Scientist: A proline sits in a strand of the target, with both CDR2 and CDR3 of our nanobody resting against it. The target is a biotin/lipoyl-binding carrier protein from Actinomycetes, possibly just one domain of it.

Target sequence: MAEEVRAEIPANVLRIEVEVGQEVKAGQTLVLLESMKMEIPAVPEEPGRVARIAVAAGDVIQEGDLIAVLE

Starting nanobody: QVQLQESGGGLVQAGGSLRLSCAASGNISSLLLTGWYRQAPGKERELVASILSDDFTLYADSVKGRFTISRDNAKNTVYLQMNSLKPEDTAVYYCAAIQSRRRLLSPNLPGSYDYWGQGTQVTVSS

Modelled complex:
């Protein structure tokens, strides 16, 4: 039961808030994004364990880019 | 089916402090984010602070270091502690909440909020 969290807009990655292997709850902040001077938390819709973090602080990402995978 | 009730507003002199409360009731178990907005006369509502279900917090630059948002889960209440108040903080303060599931939370967008309180007036005199 995997969940992919993807960028829905172009954004800068400000911070990574979790680590691979960490258990997370629905709505828990995984990555903090910035778009047009607005801070945008990226969160899972379901609880899970972080299997992959596909971004790093300082990255510029585009709509559709993978941010994280939860299992 | 969530109701938000603000309290704690009032008149205070510049440099003073106030604590606002936002009590939530109803089907509140899945709220993702609660935020405080303010609206001065003739201006648009603007985000002041927000707190996520995991206690992650975000602040407007104009209030960083002066305001603190916090939550008491036992009372289903979110607080805004406002210190070092300035006349430009004068506004109606609104509590708002996001419950709809989504993966990108947009606390700065008023249209992203599912519920709004009625507002509480804060007036800071010089």
């Amino acid at each position: 039961m995997a969940e992919e969290v993807r960028a829905e807009i172009p954004a800068n990655v400000l911070r990574i808030e979790v680590e691979v292997g960490q258990e997370v709850k629905a709505g828990q902040t995984l990555v903090l994004l910035e778009s047009m001077k607005m801070e945008i938390p990226a969160v899972p819709e379901e609880p899970g364990r972080v299997a992959r973090i596909a971004v790093a602080a300082g990255d510029v990402i585009q709509e559709g880019d993978l941010i994280a995978v939860l299992e | 089916q969530v109701q938000l009730q603000e309290s704690g507003g009032g008149l205070v002199q510049a440099g003073g402090s106030l604590r606002l409360s936002c009590a939530a009731s109803g089907n509140i178990s899945s709220l993702l984010l609660t935020g405080w907005y303010r609206q001065a006369p003739g201006k648009e509502r603007e985000l002041v602070a927000s707190i996520l279900s995991d206690d992650f917090t975000l602040y407007a630059d104009s209030v960083k270091g002066r305001f603190t948002i916090s939550r008491d889960n036992a009372k289903n209440t979110v607080y805004l502690q406002m210190n070092s108040l300035k006349p430009e903080d004068t506004a109606v303060y609104y509590c708002a909440a996001i419950q709809s599931r989504r993966r990108l939370l947009s606390p700065n967008l008023p249209g992203s909020y599912d519920y709004w309180g009625q507002g509480t007036q804060v007036t800071v005199s010089s």

Colleague: That is the target's Pro41, numbering each chain sequentially rather than by an antibody scheme. The structures and the effects on binding are all computed, reflecting how a model judges the interface, and none is measured. Each variant is compared with the baseline, the best design so far.

Scientist: What does L104V in CDR3 do?

Colleague: Predicted affinity falls sharply. The binder's Leu104 lies against the target's Glu8, Ile40 and Ala42, whereas with valine the model cannot place the nanobody reliably. Valine is shorter and branches next to the backbone, so it probably cannot reach as far into this largely nonpolar patch.

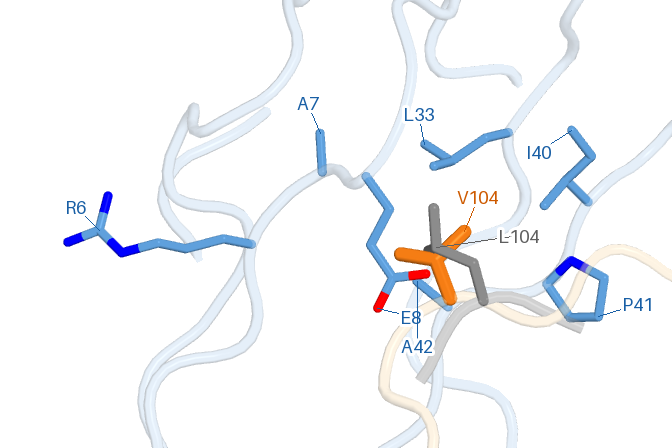
L104V beside target Glu8, Ile40 and Ala42, with the old side chain gray, the new one orange and target residues blue. Throughout, dashed lines are the polar contacts of just the one model drawn; a bond that most other predictions lack is treated as absent in the text.

Scientist: And N108Q, further along that loop?

Colleague: It is expected to help. Asn108 rests against the target's Met38. Gln108 keeps that contact and adds a hydrogen bond to the backbone of target Glu39, presumably because the extra methylene brings its amide within reach. N108Q joins the baseline.

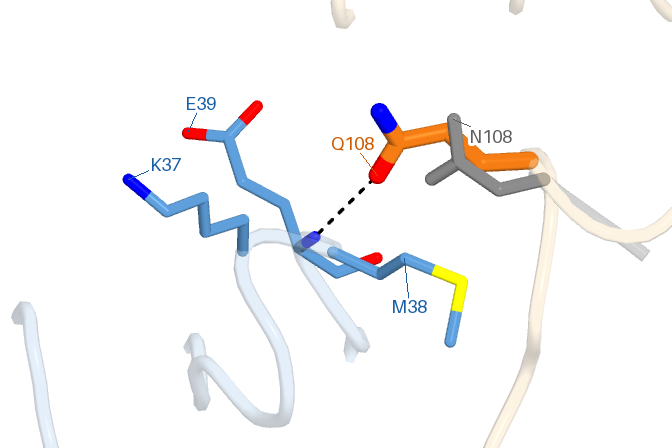
N108Q with target Lys37, Met38 and Glu39.

Scientist: How about R102Y/L105Q, both in CDR3?

Colleague: The pair is expected to hurt badly. Arg102 only grazes target Val43 and Glu45, while Leu105 makes a backbone-to-backbone hydrogen bond with Pro41 and leans on Pro41 and Val43. The variant has no dependable pose. It removes a positive charge near an acidic surface and puts a polar amide against nonpolar neighbors, and either could be responsible.

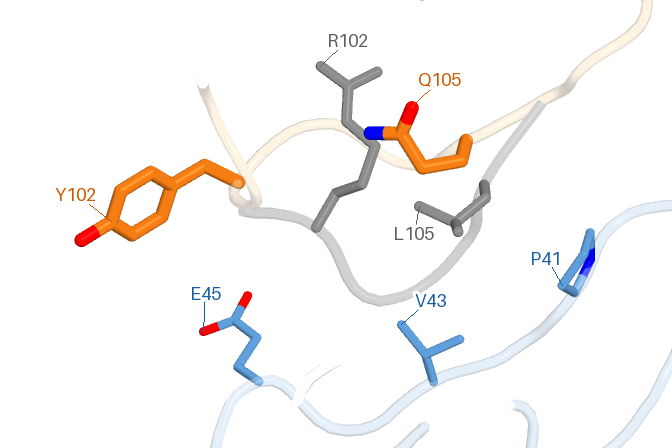
R102Y/L105Q laid onto the baseline pose, with target Pro41, Val43 and Glu45.

Scientist: What happens with L104N/P107G?

Colleague: There is a large fall in predicted affinity. In this baseline Leu104 touches target Ala7, Glu8, Ile40 and Ala42, and Pro107 sits against Pro41. After the substitutions, the binding arrangement is uncertain. Asparagine is a polar replacement for a greasy side chain, and glycine frees a backbone that proline restrains, so both are plausible causes.

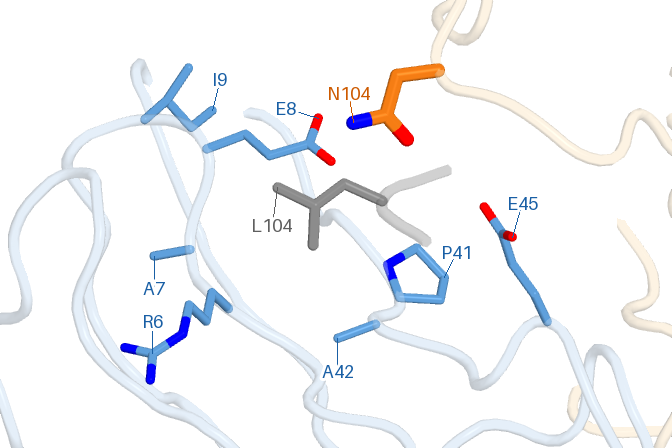
L104N laid onto the baseline pose, with target Ala7, Glu8 and Ala42.

Scientist: Does R102G on its own matter?

Colleague: Yes, predicted affinity falls steeply. Arg102 has only glancing contact with target Val43 and Glu45, yet with glycine no convincing complex emerges. The contacts don't explain that. The arginine may support the loop's shape or supply useful charge near the target's glutamates.

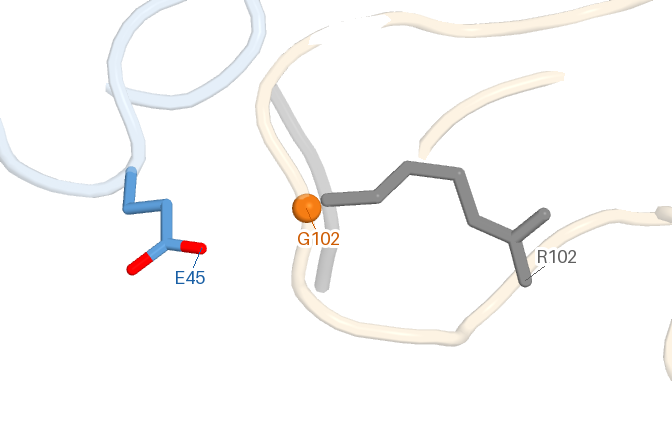
R102G near target Glu45.

Scientist: And L105Y alone?

Colleague: On this baseline it is expected to hurt a great deal. Leu105 pairs its backbone with target Pro41 and covers Pro41 and Val43, but the tyrosine variant has no trustworthy pose. Tyrosine can make the same backbone bond, so the difficulty may lie in accommodating its ring within the loop as it stands.

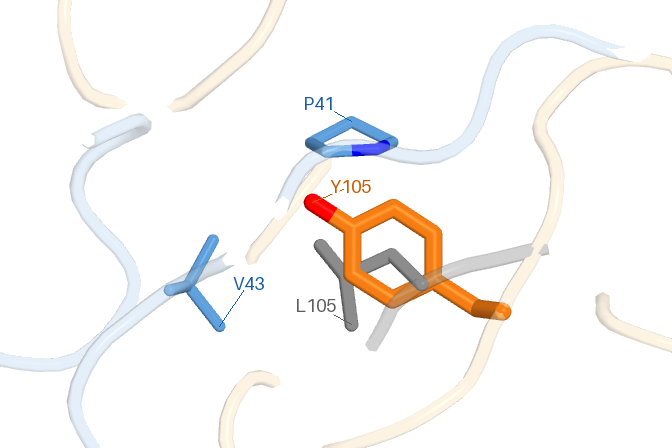
L105Y with target Pro41 and Val43.

Scientist: What about S53Y/R101H, in CDR2 and CDR3 respectively?

Colleague: Predicted affinity falls a long way. Ser53 just brushes target Ala26 and Gly27, and Arg101 forms a salt bridge with Glu46. The model finds no clear placement for the variant. Histidine is shorter and mostly uncharged, making it a poor substitute in that bridge, but the added bulk of Tyr53 could contribute too.

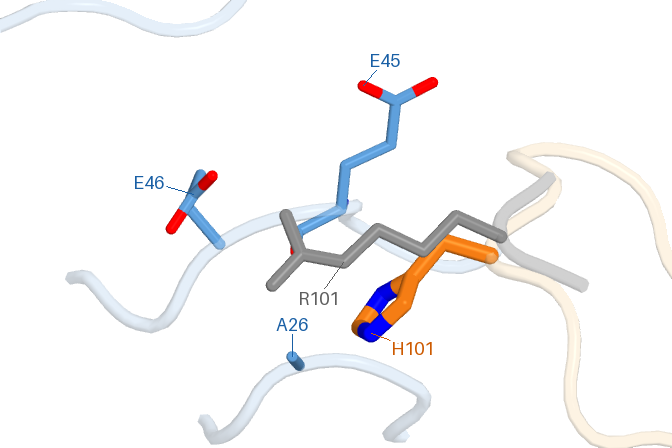
R101H with target Ala26, Glu45 and Glu46.

Scientist: How does F56D in CDR2 fare?

Colleague: It is expected to hurt severely. Phe56 spreads its ring over the target's Glu17, Thr29 and Leu32, and with aspartate the pose becomes unreliable. The likely cost is lost nonpolar coverage, compounded by a negative charge next to Glu17.

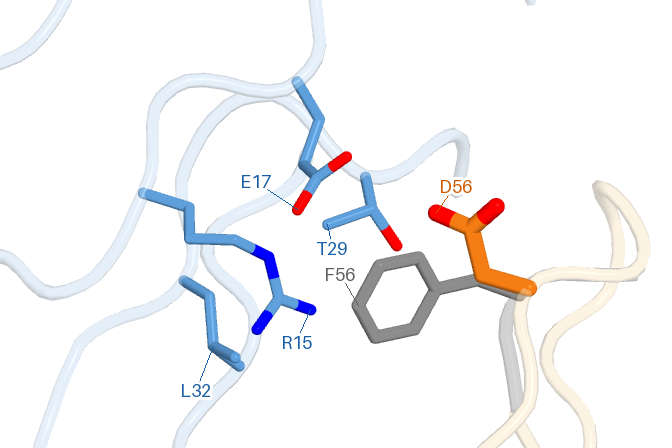
F56D laid onto the baseline pose, with target Arg15, Glu17, Thr29 and Leu32.

Scientist: The binder has its own Leu32, in CDR1. What does L32R/S106L do?

Colleague: Predicted affinity rises. The binder's Leu32 skims target Gly27, and Arg32 remains peripheral, skimming Ala26, Gly27 and Glu45. In CDR3, Ser106 has no consistent partner, whereas Leu106 settles against target Ile40. The new hydrophobic contact may help, as may a positive charge near Glu45, and their shares can't be separated. Both enter the baseline alongside N108Q.

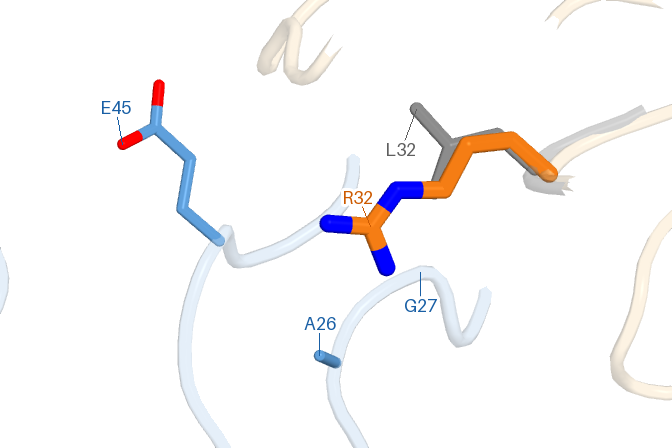
L32R in the binder, near target Ala26, Gly27 and Glu45.

Scientist: With those in place, what about D54Y/L105Y?

Colleague: That combination is expected to hurt heavily. Asp54 in CDR2 touches target Gln28 and hydrogen-bonds to both the backbone and side chain of Thr29. Leu105 has its backbone bond to Pro41 and its contact with Val43. No credible pose remains with the tyrosines. A bulky ring is unlikely to reproduce aspartate's short-range bonds, but L105Y already fares poorly alone, so D54Y can't take all the blame.

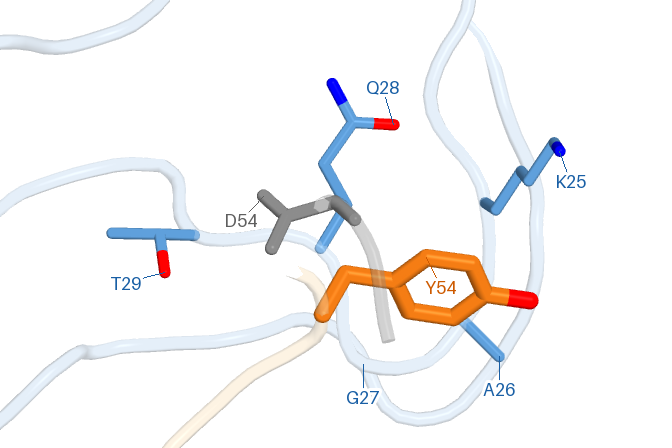
D54Y with target Gly27, Gln28 and Thr29.

Scientist: And F56Y, which adds just a hydroxyl?

Colleague: Predicted affinity falls markedly. Tyr56 retains phenylalanine's contacts with target Glu17, Thr29 and Leu32, and even gains hydrogen bonds to Arg15 and Glu17. Meanwhile the binder's Leu58 loses touch with target Leu32. Perhaps satisfying the hydroxyl shifts CDR2, although the contacts hardly account for so large a fall. Extra hydrogen bonds don't guarantee a better prediction.

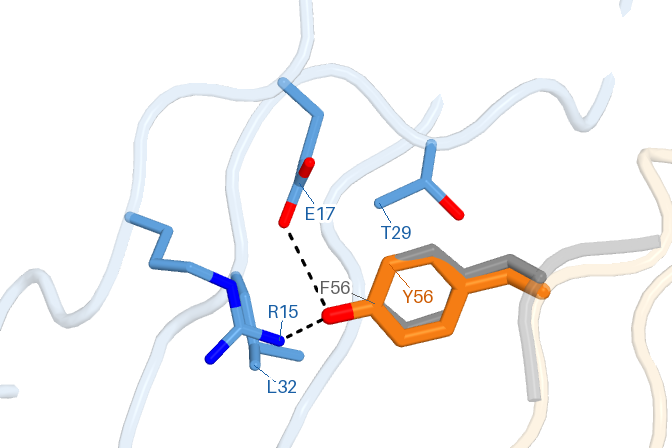
F56Y with target Arg15, Glu17, Thr29 and Leu32.

Scientist: What does S53Y do without a partner?

Colleague: It is expected to hurt, though less drastically than the earlier pair containing it. Ser53 lies at the fringe by target Ala26 and Gly27, while Tyr53 reaches over to Lys25. The new contact doesn't explain the decline, but a small residue may simply fit this edge more easily.

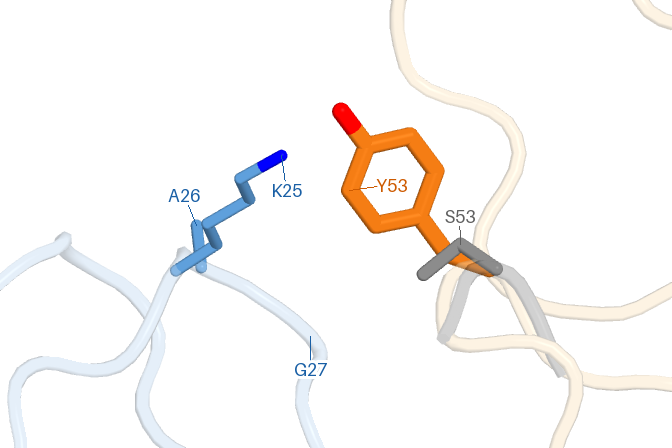
S53Y with target Lys25, Ala26 and Gly27.

Scientist: Back in CDR3, how about R101S/L104I?

Colleague: The fall in predicted affinity is large. Here Arg101 lies along target Glu45, hydrogen-bonds to its backbone and forms the salt bridge with Glu46, while Leu104 meets Glu8, Ile40 and Ala42. The variant cannot be positioned with confidence. Serine lacks arginine's reach and charge, and isoleucine branches near the backbone as valine does. Either might disrupt the fit.

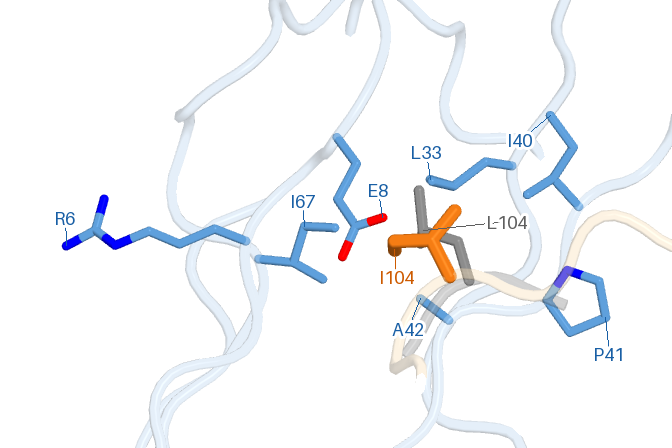
L104I with target Glu8, Leu33, Ile40 and Ala42.

Scientist: And R103G/L106S?

Colleague: Together they are expected to hurt greatly. Arg103 forms salt bridges with target Glu3 and Glu45, lies against them and Val5, and pairs its backbone with Val43. Leu106 covers Ile40. Without those side chains, the model settles on no firm arrangement. Serine at 106 is compatible with a pose in earlier baselines, which makes R103G the stronger suspect, though it isn't isolated.

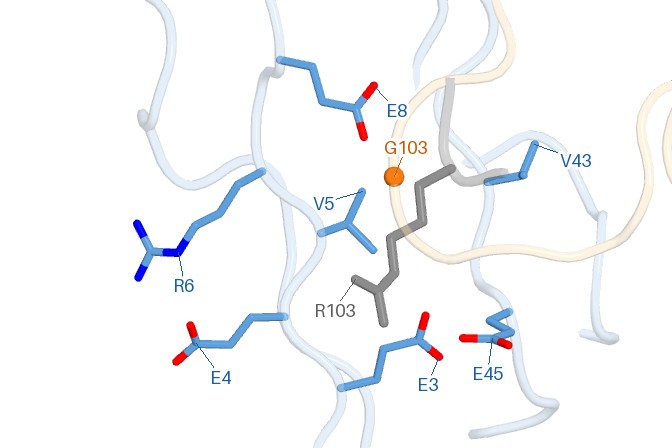
R103G with target Glu3, Val5, Val43 and Glu45.

Scientist: What comes of L104F/L105Y?

Colleague: Predicted affinity rises, and both substitutions go into the baseline. Phe104 keeps leucine's contacts with target Glu8, Ile40 and Ala42 and extends to Leu33 and Ile67. Tyr105, like the leucine before it, bonds to the Pro41 backbone and rests on Val43. Elsewhere, the binder's Phe56 gains contact with Pro41, and Arg103 loses contact with target Val5.

Fuller filling of the hydrophobic pocket by Phe104 is a reasonable explanation, but that substitution never appears alone. Both earlier variants with Tyr105 have leucine at 104 and fare poorly, so the effect of tyrosine seems to depend on its neighbors.

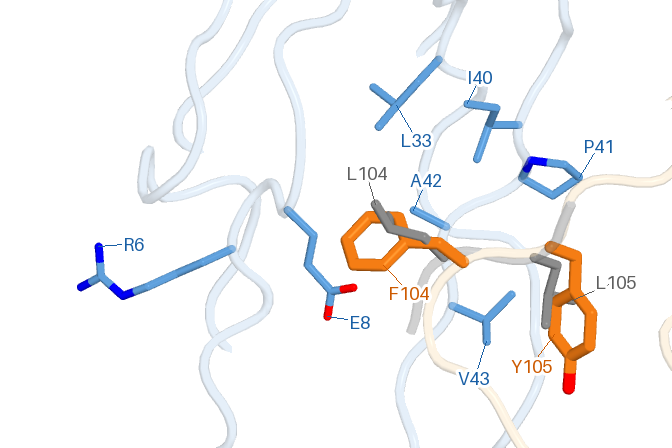
L104F/L105Y with target Leu33, Ile40, Pro41, Ala42 and Val43.

Scientist: In CDR2, what does D54R/L58Y do?

Colleague: It is expected to hurt substantially. Asp54 provides the hydrogen bonds to target Thr29 and the contact with Gln28, and Leu58 nestles against target Leu32, Glu39 and Pro41. The variant yields no reliable complex. Arginine cannot accept hydrogen bonds as aspartate does, and tyrosine may crowd the space leucine fills, but their effects can't be told apart.

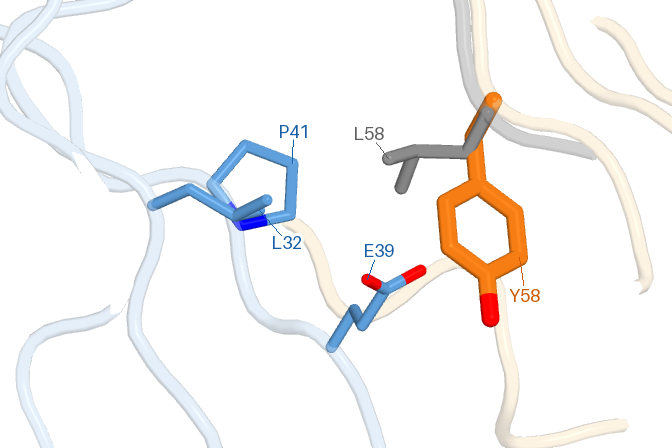
L58Y laid onto the baseline pose, with target Leu32, Glu39 and Pro41.

Scientist: What about P107A?

Colleague: Predicted affinity falls sharply. Pro107 sits against target Pro41, whereas Ala107 makes no lasting contact, and the binder's Leu58 also slips away from target Leu32. The proline ring probably both supplies a contact surface and holds CDR3 in shape, which would fit the earlier variant containing glycine here.

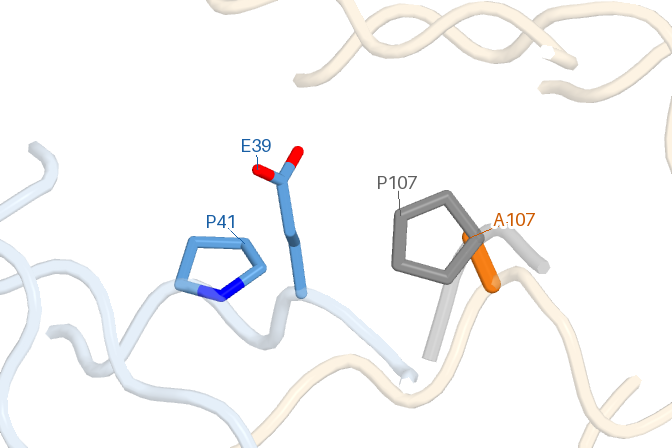
P107A with target Glu39 and Pro41.

Scientist: And R103F/F104Y?

Colleague: They are expected to hurt considerably. Arg103 has its salt bridges to target Glu3 and Glu45 and its backbone bond to Val43, while Phe104 fills the pocket that includes Leu33, Ile40 and Ile67. The variant's pose is unresolved. Phenylalanine at 103 cannot pair with glutamates, and tyrosine at 104 would bring a hydroxyl among nonpolar side chains. Either or both could matter.

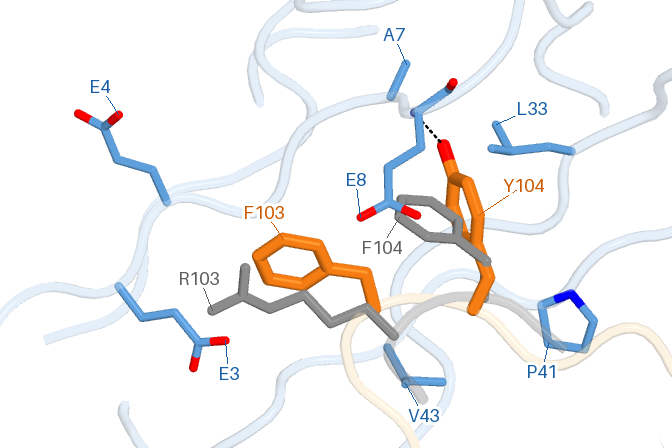
R103F/F104Y with target Glu3, Glu8, Leu33 and Val43.

Scientist: So which design comes out best?

Colleague: The one carrying L32R/L104F/L105Y/S106L/N108Q. Its predicted affinity is far above that of the starting nanobody, and its interface is modelled with confidence.

Final sequence: QVQLQESGGGLVQAGGSLRLSCAASGNISSLRLTGWYRQAPGKERELVASILSDDFTLYADSVKGRFTISRDNAKNTVYLQMNSLKPEDTAVYYCAAIQSRRRFYLPQLPGSYDYWGQGTQVTVSS

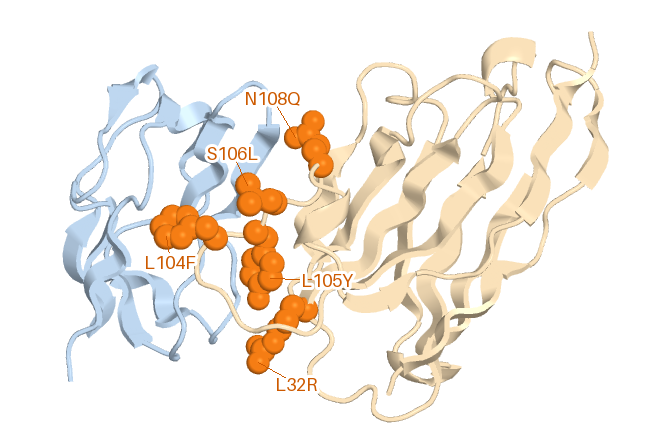
The whole final complex, with the target pale blue, the binder pale orange and side chains that differ from the start shown as orange spheres.

Scientist: What does this target want from a binder?

Colleague: The predictions favor a CDR3 that follows the target from Met38 to Glu46, with backbone hydrogen bonds from binder positions 103 and 105 to Val43 and Pro41. They favor a large nonpolar side chain at 104, best as phenylalanine paired with Tyr105, then leucine at 106 against Ile40, proline at 107 against Pro41, and glutamine at 108 to reach the Glu39 backbone.

Around that core, the best design uses Arg101 and Arg103 to engage target Glu46, Glu3 and Glu45. It also has arginines at 102 and 32, despite their slight contacts. In CDR2, the predictions favor a small residue at 53, aspartate at 54 for target Thr29, and nonpolar Leu52, Phe56 and Leu58 over the surface around target Leu32 and Pro41.

They argue against valine at 104, tyrosine at 105 beside Leu104, aspartate or tyrosine at 56, and removing Arg102 or Pro107. Replacing Asp54, Leu58, Arg101 or Arg103, or putting isoleucine or a polar side chain at 104, also looks unfavorable, though that evidence comes only from paired substitutions.